Fitting a nanobody to a Fulvivirga beta-flower protein

The surface this nanobody covers combines a hydrophobic C-terminal helix with neighbouring strands and partly charged loops. It belongs to the target, a 5-fold beta-flower protein from Fulvivirga. All structures and binding outcomes here are computed, not measured.

Target sequence: MIEVKNNSGQVLFKIENNTLTNNQGQELLFLDDGTVKNAGGRTLLTINGKDAISIMDDKPIISCVDGNIINLSGQVIGKVEGATTQEEMTFGAGGYILLA

Starting nanobody: QVQLQESGGGLVQPGGSLRLSCAASGRIGSGYLGSWFRQAPGKEREFVAVAVGPGGSTFYADSVQGRFTVSRDDAKNTVYLQMNSLKPEDTAVYYCAIDNLTSTSEDYEYWGQGTQVTVSS

Numbering is sequential along each chain and follows no antibody scheme. Initially, the binder's CDR2 loop lies against the helix, CDR3 forms salt bridges with target R42, and the framework meets target M56, D57 and K59. Each design mutates the parent sequence, the best binder so far.

Problem: What do G31→N in CDR1 and S57→N in CDR2 do to the starting nanobody?

Solution: Predicted affinity is higher, and both mutations are kept. Where serine only grazes target I97, asparagine rests against it and hydrogen-bonds to its backbone. Binder N31 gains a faint contact with target L99. The backbone bond plausibly helps, but neither mutation is tested alone.

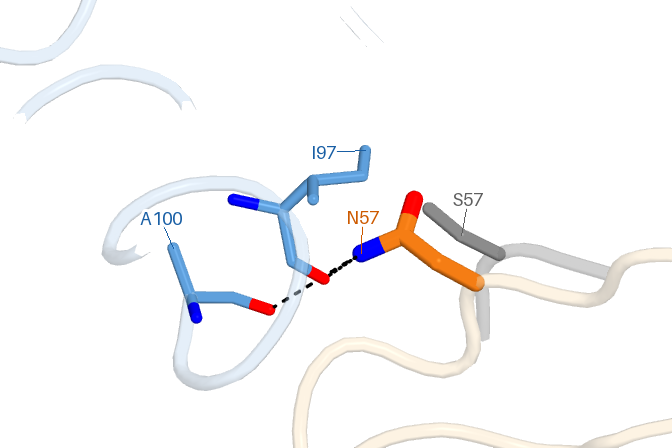
S57→N near target I97 and A100, with the old side chain gray, the new one orange and target residues blue. Here and below, any dashes link polar atoms that lie close in one sampled model; the description keeps to bonds found in a majority of the models.

Problem: How does Y108→F in CDR3 compare?

Solution: Predicted affinity is about the same, so the parent sequence stays. The ring still meets target R42 but leaves target G40, suggesting that the hydroxyl adds little here.

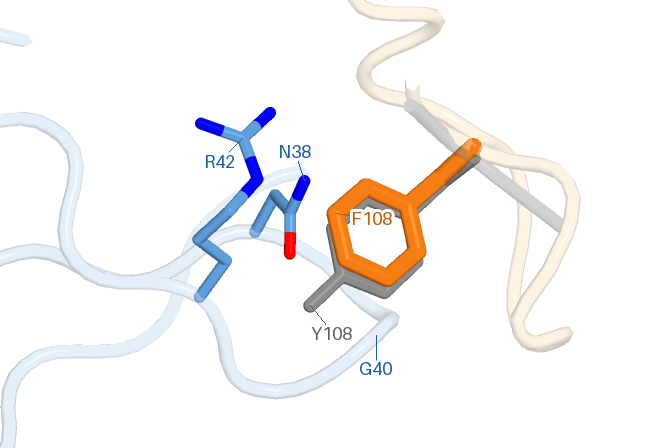
Y108→F beside target N38, G40 and R42.

Problem: What follows from V52→H in CDR2?

Solution: This design is expected to be a much stronger binder and becomes the parent sequence. Histidine preserves valine's packing against target L98 and adds a hydrogen bond to the backbone of target I97. A ring that can both pack and bond probably suits this helix end, although contacts also shift elsewhere.

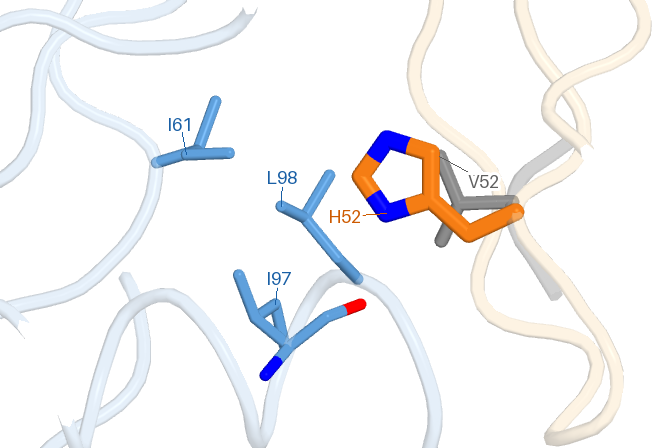
V52→H among target I61, I97 and L98.

Problem: What is the effect of D99→I in CDR3?

Solution: Predicted affinity is higher, and the mutation carries forward. Isoleucine gives up aspartate's salt bridge to target R42 while staying against target L44. An aliphatic side chain may suit that leucine better than a charge does.

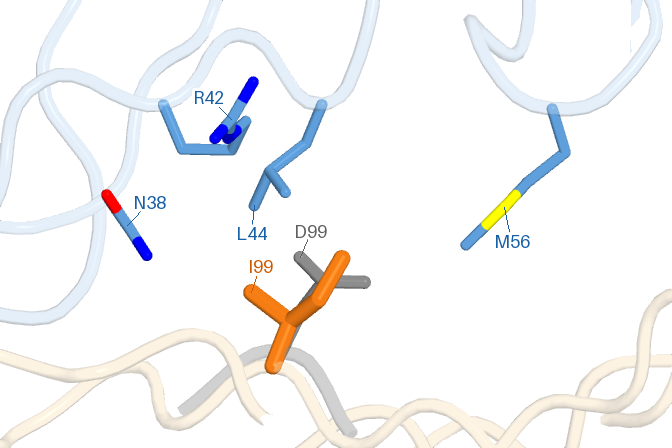
D99→I near target R42 and L44.

Problem: How do N57→S in CDR2 and S105→T and Y108→A in CDR3 fare together?

Solution: A much weaker binder is expected. Serine loses asparagine's bonds to the backbone of target I97 and A100, and alanine loses tyrosine's packing and bond at target G40, which threonine only brushes. Either loss could matter.

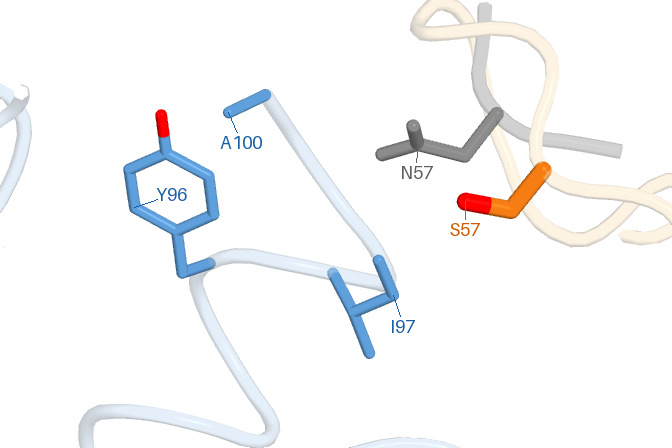
N57→S beside target Y96, I97 and A100.

Problem: What happens with F59→W in CDR2 and I99→S in CDR3?

Solution: Predicted affinity is far lower. Tryptophan gains a hydrogen bond to target D57 but leaves target I97, while serine loses isoleucine's contact with target L44. Lost hydrophobic packing may outweigh the new bond.

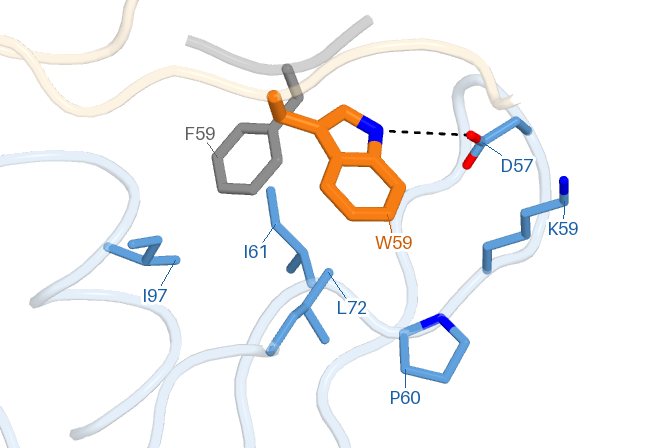
F59→W among target D57, I61, L72 and I97.

Problem: What comes of L33→I in CDR1 with T102→I and Y108→V in CDR3?

Solution: The design is expected to bind far more weakly. In the parent sequence, L33 contacts target L44 and L98, Y108 contacts target N38 and G40, and T102 has no steady partner. The mutant cannot be placed reliably on the target, so its contacts offer no explanation.

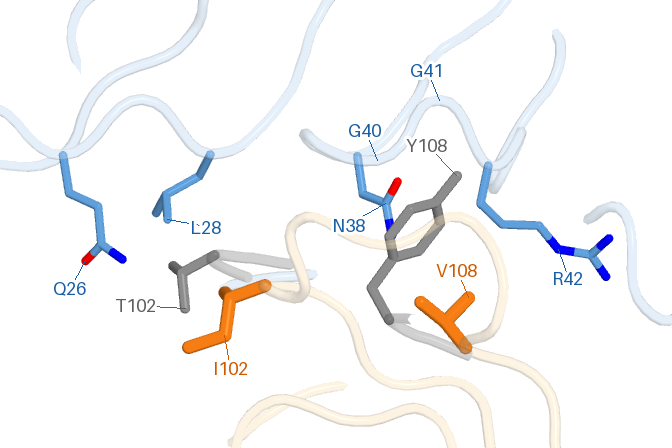
Y108→V and T102→I with target L28, N38, G40 and R42.

Problem: How does the binder respond to G55→N and F59→W in CDR2 plus Y108→R in CDR3?

Solution: Predicted affinity is much lower. The replaced residues all touch the target, at its helix or around its G40, but no dependable bound arrangement emerges for the mutant, leaving the cause open.

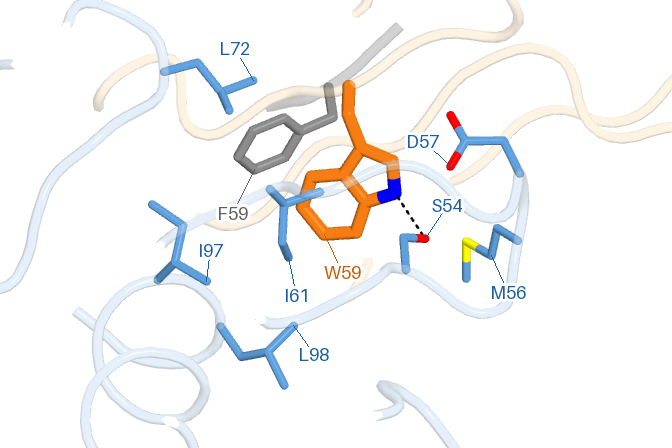
F59→W near target I61, L72 and I97.

Problem: What does F59→L do alone?

Solution: It is expected to give a much weaker binder. Phenylalanine spans target I61, L72 and I97, whereas leucine reaches only I61 and seems too small for this hydrophobic patch.

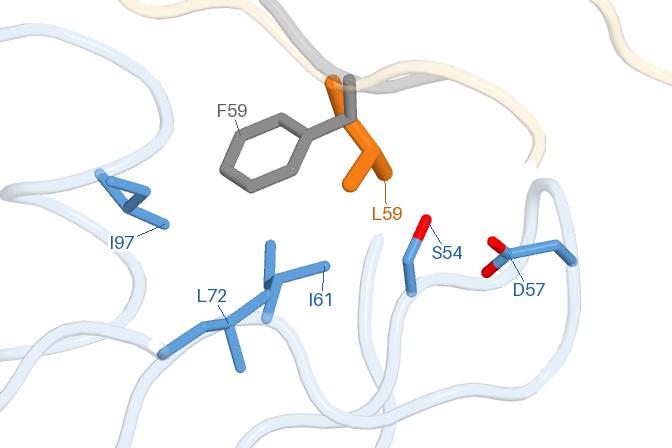
F59→L facing target I61, L72 and I97.

Problem: What results from N31→Y in CDR1 with N100→L and S103→P in CDR3?

Solution: A stronger binder is expected, and all three mutations enter the parent sequence. Tyrosine hydrogen-bonds to target N22 in place of Q26, and its ring covers target L99 as well as L28. Proline settles against target A39, which serine only skims. Binder position 100 keeps its backbone bond to target N38. Added packing may explain the gain, but no single mutation can take credit.

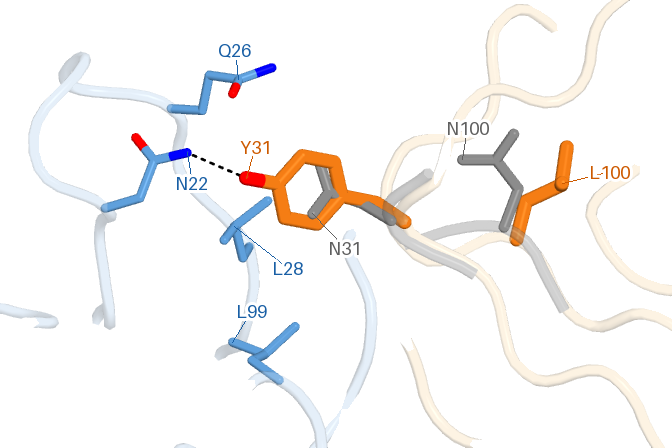
N31→Y and N100→L with target N22, Q26, L28 and L99.

Problem: How do Y31→N, G55→V and I99→F, one in each CDR, compare?

Solution: Predicted affinity is far lower. Asparagine reduces tyrosine's contacts to glancing ones. Valine touches target A100 but loses glycine's backbone bond to target L99, and phenylalanine trades target L44 for M56. Any of these could contribute.

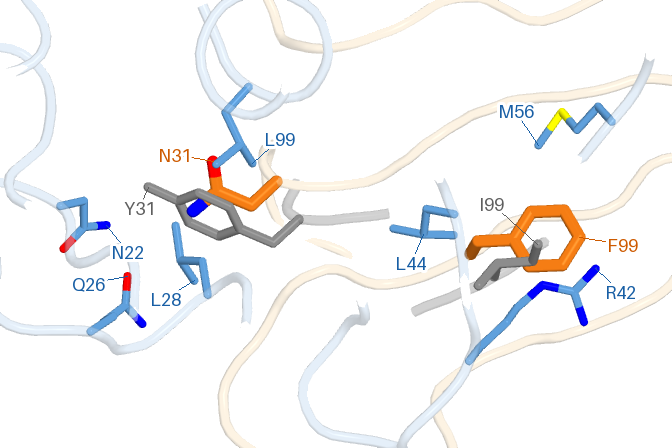
Y31→N and I99→F with target N22, L28, R42, L44 and M56.

Problem: What does F59→L do in the current parent sequence?

Solution: Predicted affinity is lower. Leucine again loses target L72 and I97, and binder H52 loses its bond to the helix, suggesting that phenylalanine also helps seat CDR2.

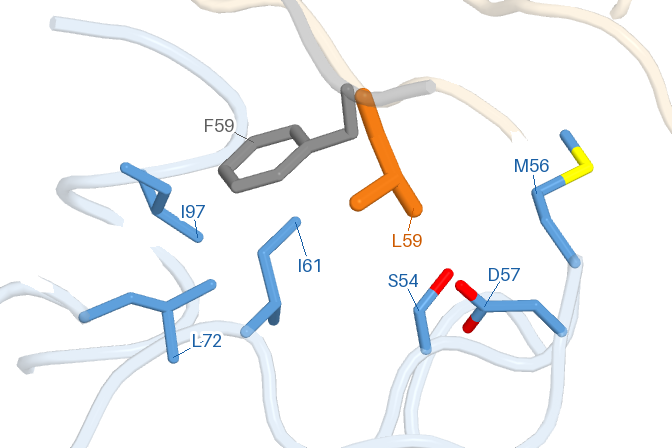
F59→L among target M56, I61, L72 and I97.

Problem: What happens with Y31→S in CDR1 and G53→I in CDR2?

Solution: This design is expected to be a far weaker binder. Serine loses tyrosine's hold on target N22 and L28, and isoleucine loses glycine's backbone bond to target L98. A branched side chain may distort CDR2, though the two effects cannot be separated.

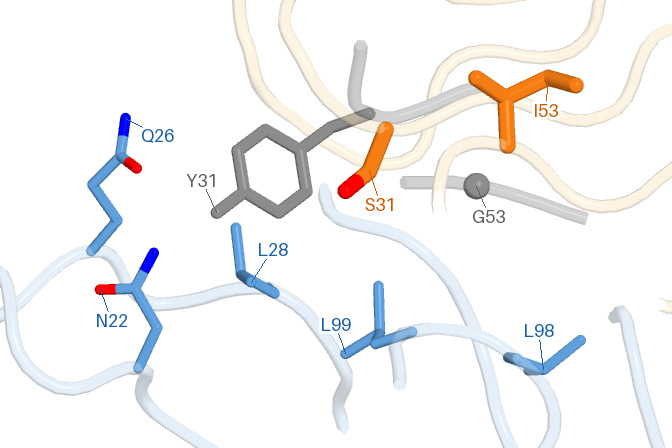
Y31→S and G53→I near target N22, L28, L98 and L99.

Problem: How does Y31→G in CDR1 fare with H52→Y and N57→S in CDR2?

Solution: Predicted affinity is much lower. Glycine keeps none of tyrosine's contacts. Binder Y52 finds a hydrogen bond to target S54, but both CDR2 mutations remove bonds to the backbone of target I97, probably loosening the grip on the helix.

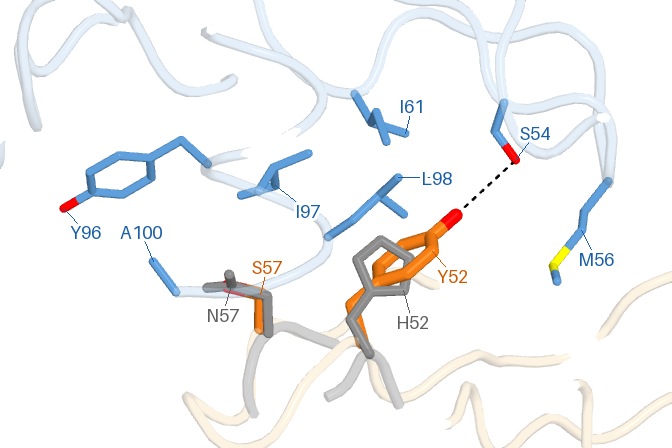
H52→Y and N57→S around target S54, I97, L98 and A100.

Problem: What do the adjacent CDR2 mutations G53→P and P54→S do?

Solution: A far weaker binder is expected. The original glycine bonds to the backbone of target L98, and the original proline leans on target L99. Moving the proline may reshape the turn, but there is no trustworthy model of the complex to confirm this.

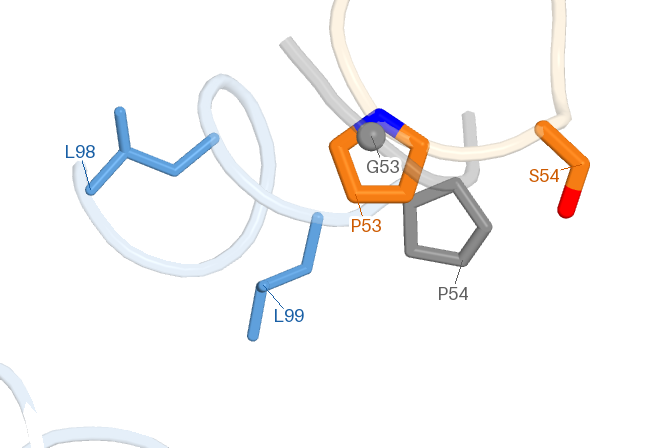
G53→P and P54→S beside target L98 and L99.

Problem: What is the effect of P54→E in CDR2?

Solution: Predicted affinity is far lower. Glutamate loses proline's packing against target L99 and merely grazes target A100, while binder G55 loses its backbone bond to that leucine. Proline probably supplies both a nonpolar surface and a rigid turn.

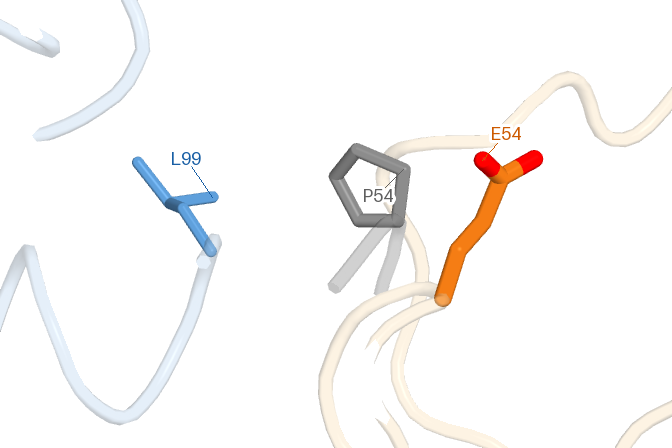
P54→E next to target L99.

The best design overall carries G31→Y, V52→H, S57→N, D99→I, N100→L and S103→P. Its predicted affinity is far higher than the starting nanobody's, and its interface is modelled with confidence.

Final nanobody: QVQLQESGGGLVQPGGSLRLSCAASGRIGSYYLGSWFRQAPGKEREFVAVAHGPGGNTFYADSVQGRFTVSRDDAKNTVYLQMNSLKPEDTAVYYCAIILLTPTSEDYEYWGQGTQVTVSS

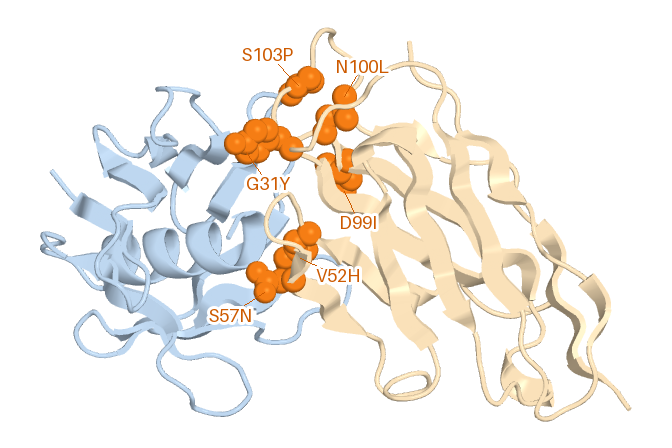
The final complex, with the target pale blue, the binder pale orange and the mutated side chains as orange spheres.

The predictions favor a binder whose CDR2 grips the target's helix end. Binder H52 and N57 combine packing with hydrogen bonds to the target backbone, the G53–P54–G55 turn lies along it, and the F59 ring spans target I61, L72 and I97. With less certainty, they favor tyrosine at binder position 31 and proline at 103. In CDR3, they prefer isoleucine to aspartate at 99 and accept either tyrosine or phenylalanine at 108. Binder F37 and F47 cover target M56, and binder D62 and E109 pair with target K59 and R42, though these positions go untested.

The clearest changes to avoid are leucine at binder position 59 and glutamate at 54. Replacing the turn's glycines or removing the ring at 108 also looks unfavorable, but only on the evidence of combined mutations.